# Mutations at the interface of a nanobody and an Actinomycetota protein

The target is an unannotated protein from Actinomycetota.

Target sequence: MDDNGYLAITDRIKDMFIVGGFNAYPAEIENALLTHPSVAQVAVVGQPDDRLGEVGHAFVVLRTEQTVSEQELIEWSRQCMANYKVPRHVTFVDLLPLNASGKVLKYELRARTLG

Starting nanobody, numbered sequentially along the chain: QVQLVESGGGMVQPGGSLRLSCAASGFTISSYSMSWVRRAPGKGPEWVSTILTIGDLTDYADSVKGRFTISRDNAKNTLYLQMNSLKPEDTALYYCAKEDDDGGDLFDYWGQGTQVTVSS

Predicted structure:
Amino acid sequence: MDDNGYLAITDRIKDMFIVGGFNAYPAEIENALLTHPSVAQVAVVGQPDDRLGEVGHAFVVLRTEQTVSEQELIEWSRQCMANYKVPRHVTFVDLLPLNASGKVLKYELRARTLG
Amino acid sequence: QVQLVESGGGMVQPGGSLRLSCAASGFTISSYSMSWVRRAPGKGPEWVSTILTIGDLTDYADSVKGRFTISRDNAKNTLYLQMNSLKPEDTALYYCAKEDDDGGDLFDYWGQGTQVTVSS
Repeated sequence: MDDNGYLAITDRIKDMFIVGGFNAYPAEIENALLTHPSVAQVAVVGQPDDRLGEVGHAFVVLRTEQTVSEQELIEWSRQCMANYKVPRHVTFVDLLPLNASGKVLKYELRARTLG
Repeated sequence: QVQLVESGGGMVQPGGSLRLSCAASGFTISSYSMSWVRRAPGKGPEWVSTILTIGDLTDYADSVKGRFTISRDNAKNTLYLQMNSLKPEDTALYYCAKEDDDGGDLFDYWGQGTQVTVSS
């Protein structure tokens, strides 16, 4: 744990979403997605889903001059993580919204999944 | 007809070991990602581990990493879960589940489960 260990644990619990009854933790999914060679940054939030209750939505910043489609990244994810962790939506963005401390403003990202 | 039959559960003391088996019929186990899921008394389902089709890569819940090992024997069409260093919180009904290969649901087939009880 870093010097923000207590805060990181609290953020993990606050950011948790539930997919088909399973607790999904964005940090685990984000870490797996960061292993993809085209992914520079990622943030995962839960969004409502009629069948599963919630599903993951990944907001992805690609590395310079890299391309990958939503479907390609989802299929890649199916090959490296358990099914409930696989994001069902991917949005590519130029940059993630950050607060002054450099943390991703996930409430803004969650708002985008509702609109 | 697809069928999954778990076995190998039982009562053990803390620190003990068990090996769960899941015999699959009606499909080829190596063609699909397979998972172990557990349900403790009074709680919802908890994902435990998955073995993926590509390279037999494995994924584990943090609560079991380093203690549990998922594997499969393709010749016997059987999935395994080796459980070491068992703790009382591992007490649960353990299910074998086949991942849905076309995306709508998480799992399309489940076994009936095998009970694991860890108590002193």

All structures and outcomes below are model predictions, untested by experiment.

## The distal half of CDR3 and the loop's base

Round 1 makes Gly104Pro in the binder's CDR3, where glycine only grazes target Arg51, Leu52 and Arg88. The model finds the variant more likely to bind, and it becomes the incumbent, the design on which further mutations are made. Pro104 packs against Arg51 and forms a backbone hydrogen bond to Arg88, while binder Gly103 loses its own. Proline's ring may help by restraining a flexible loop.

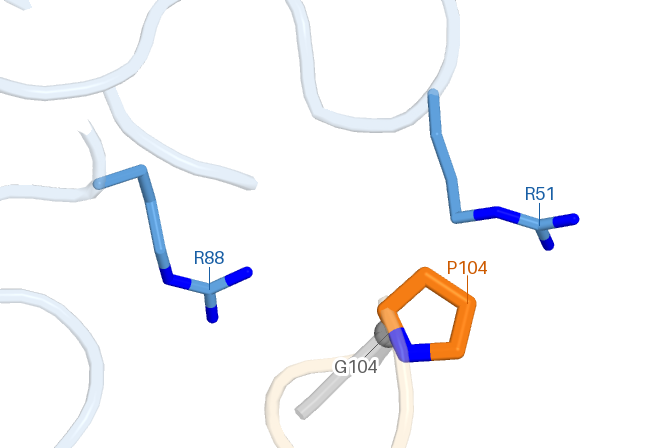
Gly104Pro, with the old residue in gray, the new one in orange, and target Arg51 and Arg88 in blue. The close-ups each come from a single predicted structure, whose polar contacts are dashed; a bond that most other predictions lack is treated as absent in the text.

Round 2 tests Phe107Leu, at a CDR3 residue resting against target Phe22. Binding becomes far less likely by the model, which yields no reliable pose. Framework residues Val37, Pro45 and Trp47 also surround Phe22, so the binder's phenylalanine may complete a pocket that leucine fills less well.

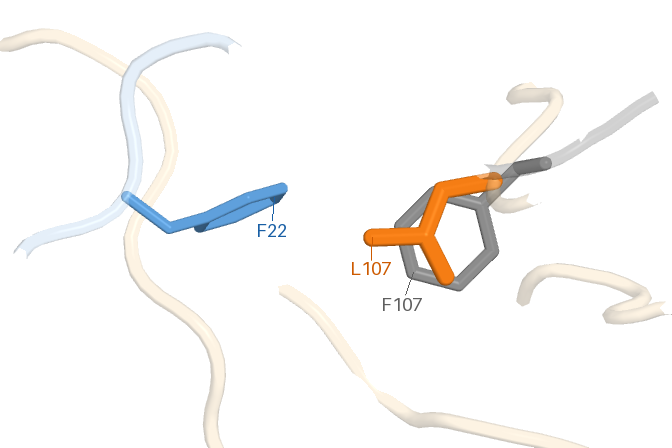
Phe107Leu superimposed on the incumbent's pose, beside target Phe22.

Round 3 replaces the same partner of target Phe22 through Phe107Pro. This variant is also far less likely to bind, and the model cannot place it with confidence. Proline removes the aromatic ring and may also distort the loop's base.

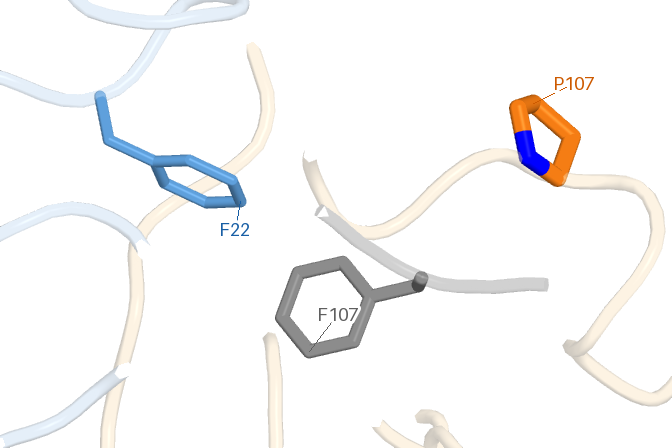
Phe107Pro overlaid on the incumbent's pose, with target Phe22.

Round 4 combines Glu99Ser and Asp100His in CDR3. Glu99 packs against target Asn83 and hydrogen-bonds to its backbone, whereas Asp100 only brushes it. The model rates the pair less likely to bind. Both new residues make only marginal contact with Asn83, and binder Leu52 loses target Met81. Serine may be too short for this site, but its effect cannot be separated from histidine's.

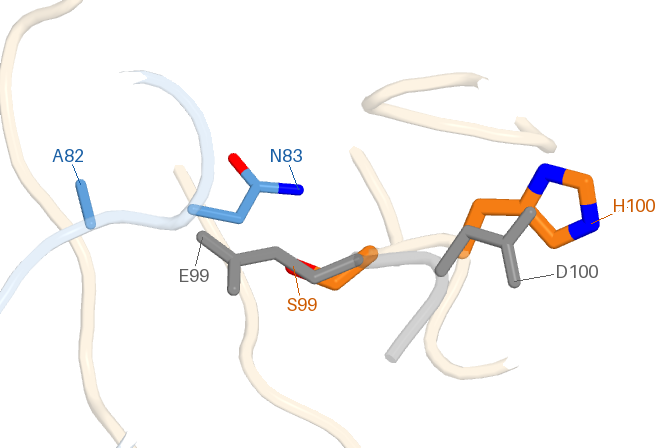
Glu99Ser and Asp100His beside target Ala82 and Asn83.

Round 5 introduces Leu106Trp. This CDR3 leucine nestles among target Val19, Phe22, Leu52, Asn83 and Tyr84, with a backbone hydrogen bond to Asn83. The predicted likelihood of binding falls sharply. No dependable pose emerges, plausibly because the indole ring is too large for a pocket that fits leucine.

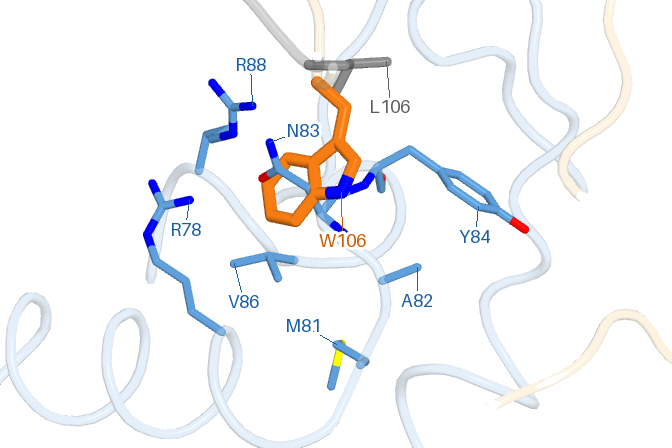
Leu106Trp placed on the incumbent's pose, near target residues including Asn83, Tyr84 and Arg88.

In round 6, Pro104His replaces the proline that contacts target Arg51 and bonds through its backbone to Arg88. By the model, the result is less likely to bind. His104 still packs against Arg51 and makes a backbone hydrogen bond to it, and binder Gly103 regains its bond to Arg88. These contacts do not explain the decline, which may reflect lost loop rigidity.

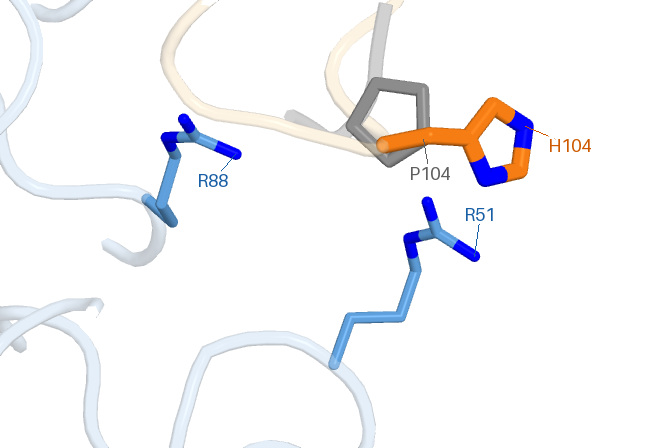
Pro104His with target Arg51 and Arg88.

Round 7 reverses a CDR3 charge with Asp105Arg, at a residue that forms a salt bridge with target Arg51. The model judges binding far less likely and settles on no clear pose. Repulsion between the two arginines, or the added bulk, could be responsible.

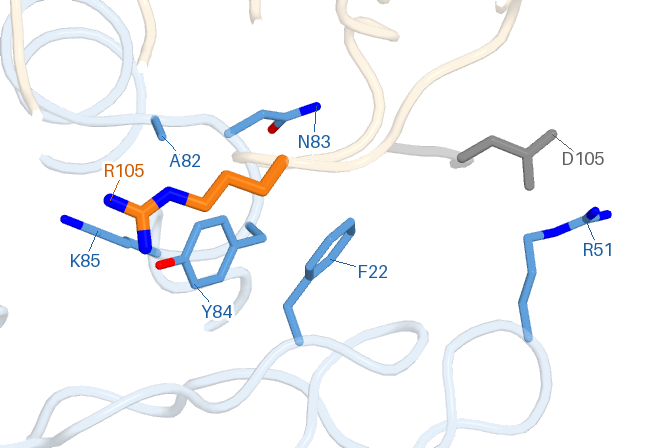
Asp105Arg superimposed on the incumbent's pose, with target residues including Phe22, Arg51 and Asn83.

Round 8 pairs Glu99Asp with Asp101Trp in CDR3. Glu99 holds target Asn83 by packing and a hydrogen bond, while Asp101 has no stable target contact. The double mutant is more likely to bind, by the model, and both mutations pass into the incumbent.

Asp99 still packs against Asn83. Trp101 lies against target Ile74, Arg78, Asn83, Val86 and Arg88, with backbone hydrogen bonds to Arg51 and Arg88. Target Arg51 gains a backbone bond from binder Gly103 but loses its packing with Pro104 and salt bridge with Asp105, and binder Leu52 parts from target Met81. Tryptophan suits a patch of aliphatic groups and arginine stems and may account for the gain, although neither mutation is tested alone.

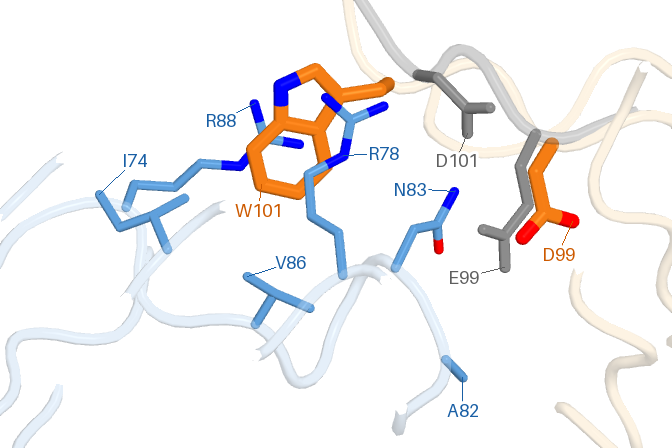
Glu99Asp and Asp101Trp with target Ile74, Arg78, Ala82, Asn83, Val86 and Arg88.

## CDR2 and CDR3 around target Cys80, Arg51 and Asn83

Round 9 makes Leu52Asp in the binder's CDR2 and Asp100Pro in CDR3. The leucine rests on target Cys80, and the aspartate scarcely reaches target Asn83. Binding is predicted to be far less likely, with no trustworthy pose. A charge at a nonpolar contact, a proline-induced change in loop shape, or both may be the cause.

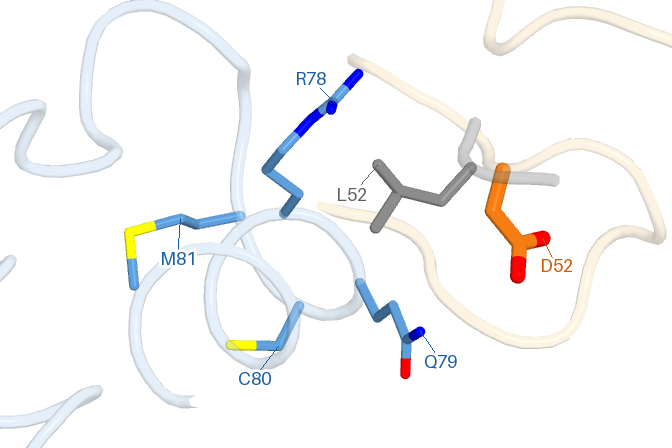
Binder Leu52Asp overlaid on the incumbent's pose, beside target Arg78, Gln79, Cys80 and Met81.

Round 10 tests Pro104Asp, now that the proline only skims target Arg51. The model finds the variant about as likely to bind, and the incumbent keeps proline. Asp104 lightly touches target Arg51 and Leu52. This position probably matters less since the loop's contacts shifted in round 8.

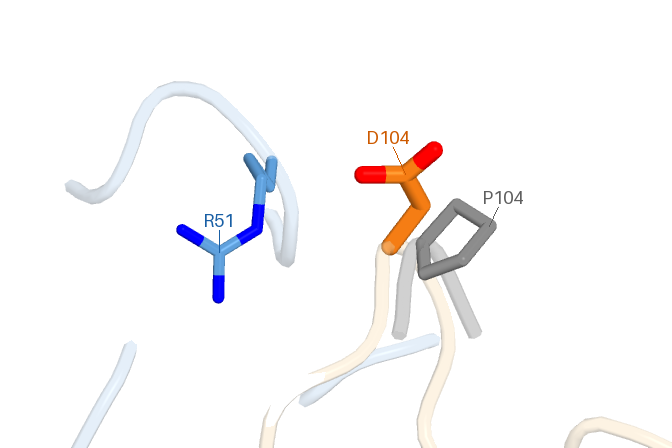
Pro104Asp beside target Arg51.

Round 11 puts Leu106His into the pocket formed by target Val19, Phe22, Leu52, Asn83 and Tyr84. The modelled likelihood of binding drops steeply. His106 hydrogen-bonds to target Arg88, and binder Asp99 gains bonds to Asn83, but position 106 loses Val19, Phe22 and its backbone bond to Asn83. New polar contacts apparently cannot make up for leucine's hydrophobic fit.

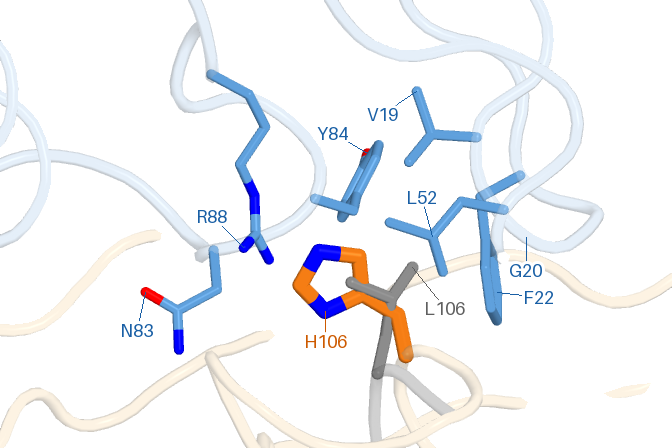
Leu106His among target Val19, Gly20, Phe22, Leu52, Asn83, Tyr84 and Arg88.

In round 12, Gly103Gln adds a side chain where the CDR3 backbone hydrogen-bonds to target Arg51. The model considers this design far less likely to bind. Gln103 has no lasting target contact, binder Trp101 loses its bond to target Arg88, and binder Leu106 disengages from target Asn83. New contacts from binder Asp99 and Pro104 do not compensate. Glycine may permit a loop shape that glutamine disfavors.

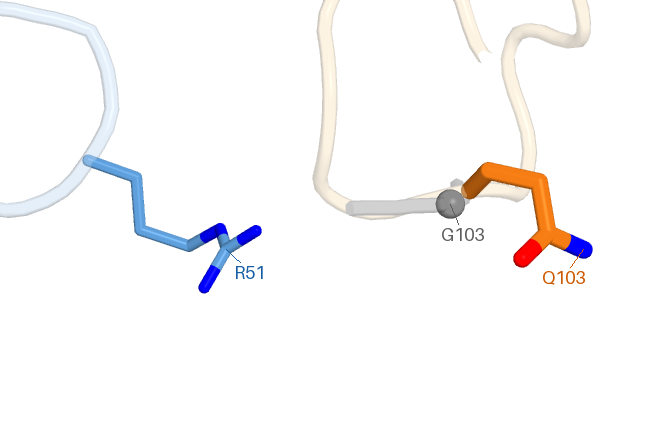
Gly103Gln beside target Arg51.

Round 13 tries Leu106Phe, replacing the leucine seated among target Val19, Phe22, Leu52, Asn83 and Tyr84. By the model, binding is again far less likely. Phenylalanine retains all these partners and the backbone bond to Asn83, so the contacts offer no explanation. Together with the tryptophan and histidine results, this suggests that the pocket accommodates rings poorly.

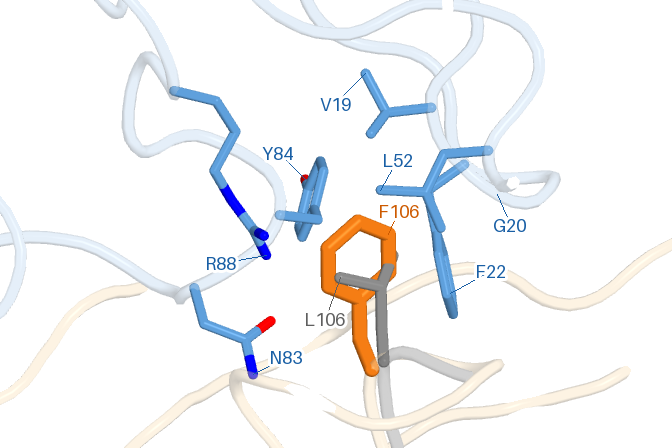
Leu106Phe with target residues including Val19, Phe22, Leu52, Asn83 and Tyr84.

## The CDR2 face

Round 14 makes Leu57Arg in CDR2, where leucine has only glancing contact with target Gln79. The model rates the variant more likely to bind, making it the incumbent. Arg57 hydrogen-bonds to the Gln79 backbone and packs against target Cys80. Arginine's length and hydrogen-bond donors probably let it engage a carbonyl that leucine cannot.

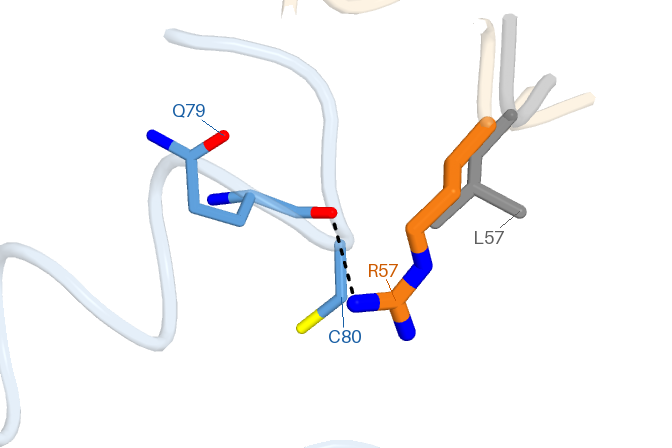
Leu57Arg with target Gln79 and Cys80.

Round 15 joins Thr50Trp in CDR2 with Asp99Thr in CDR3. Thr50 sits against target Ala82, and in this incumbent Asp99 hydrogen-bonds to target Asn83. Together the mutations make binding far less likely in the model. Trp50 spreads over target Cys80, Met81 and Ala82, Thr99 touches Asn83 without the hydrogen bond, and binder Pro104 gains a backbone bond to target Arg51. However, binder Leu52 loses Cys80, Ile54 loses target Gln79, and Arg57 loses its hydrogen bond. The indole may push its CDR2 neighbors away, though Asp99Thr could also contribute.

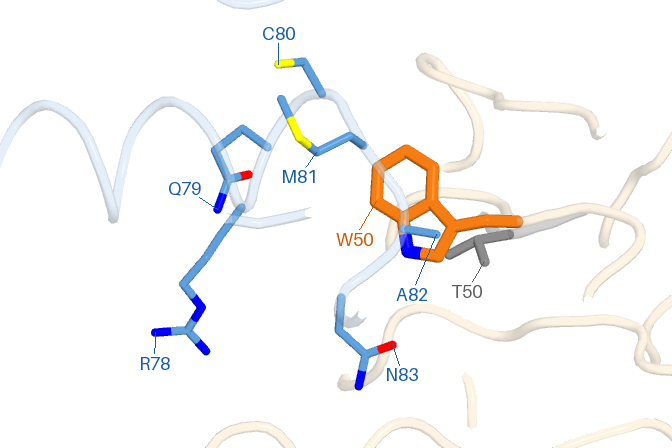
Thr50Trp beside target residues Arg78 through Asn83.

## CDR3 against target Arg51 and Phe22

Round 16 applies Gly103Gln to the incumbent carrying Arg57, in which the glycine backbone still bonds to target Arg51. The variant is less likely to bind, by the model, though the penalty is smaller than in round 12. Gln103 keeps only a faint contact with Arg51. The neighboring contacts survive this time, which may explain the milder effect.

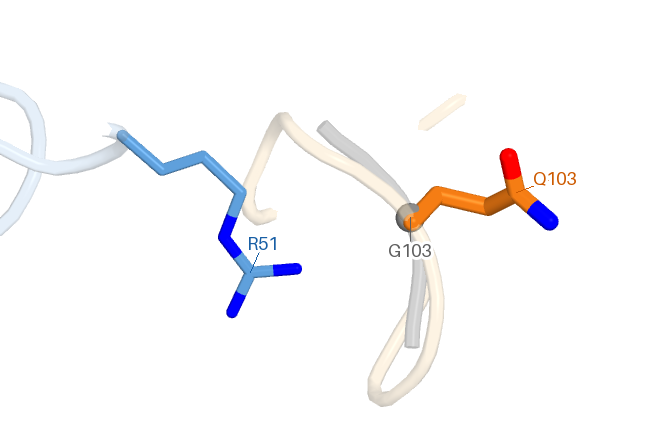
Gly103Gln shown with target Arg51.

Round 17 combines Leu106Ile and Phe107Leu. Both original residues contact target Phe22, and Leu106 also meets target Val19, Leu52, Asn83 and Tyr84. The model finds the pair less likely to bind. Ile106 keeps its contacts except Val19, Leu107 still reaches Phe22, and binder Asp59 loses its packing with target Met81. A looser hydrophobic fit is plausible, but each mutation's share is unresolved.

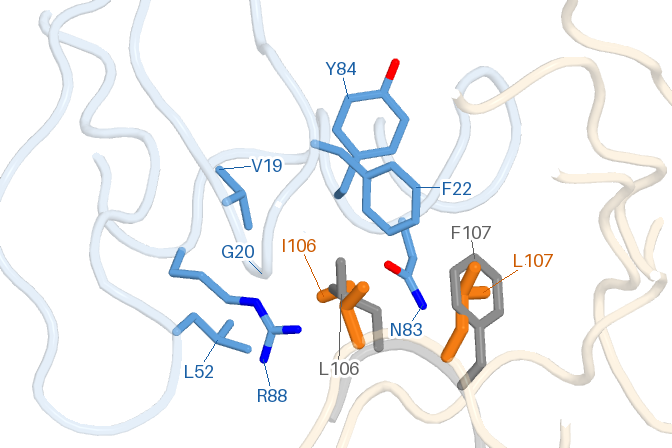
Leu106Ile and Phe107Leu with target residues including Val19, Phe22, Leu52, Asn83 and Tyr84.

## The whole interface

The best design overall is the round 14 variant, carrying Leu57Arg, Glu99Asp, Asp101Trp and Gly104Pro. By the model, it is far more likely to bind than the starting nanobody, and its interface is predicted with confidence.

Final sequence: QVQLVESGGGMVQPGGSLRLSCAASGFTISSYSMSWVRRAPGKGPEWVSTILTIGDRTDYADSVKGRFTISRDNAKNTLYLQMNSLKPEDTALYYCAKDDWDGPDLFDYWGQGTQVTVSS

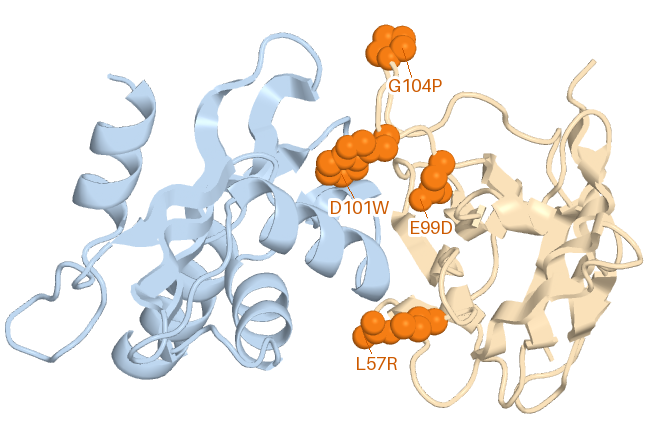
The final complex, with the target in pale blue, the binder in pale orange and side chains that differ from the start as orange spheres.

The predictions favor a binder that encloses target Phe22 with hydrophobic residues: an aromatic Phe107, a branched Leu106, and framework Val37, Pro45 and Trp47, which are not varied here. Elsewhere in CDR3, they favor glycine at 103 and the pairing of Asp99, near target Asn83, with a broad Trp101 over target Ile74, Arg78, Val86 and Arg88. Proline helps at binder position 104 before that pair is present, and aspartate does about as well afterward. In CDR2, they favor a long hydrogen-bond donor at 57, alongside the retained small Thr50, nonpolar Leu52 and Ile54, and Asp59, which forms a salt bridge with target Lys85.

On the binder, the predictions argue against aromatic rings at 106, leucine or proline at 107, glutamine at 103, histidine at 104 and arginine at 105. Bulk at 50, negative charge at 52, serine or threonine at 99, histidine or proline at 100 and isoleucine at 106 are also suspect, though each appears only in a double mutant.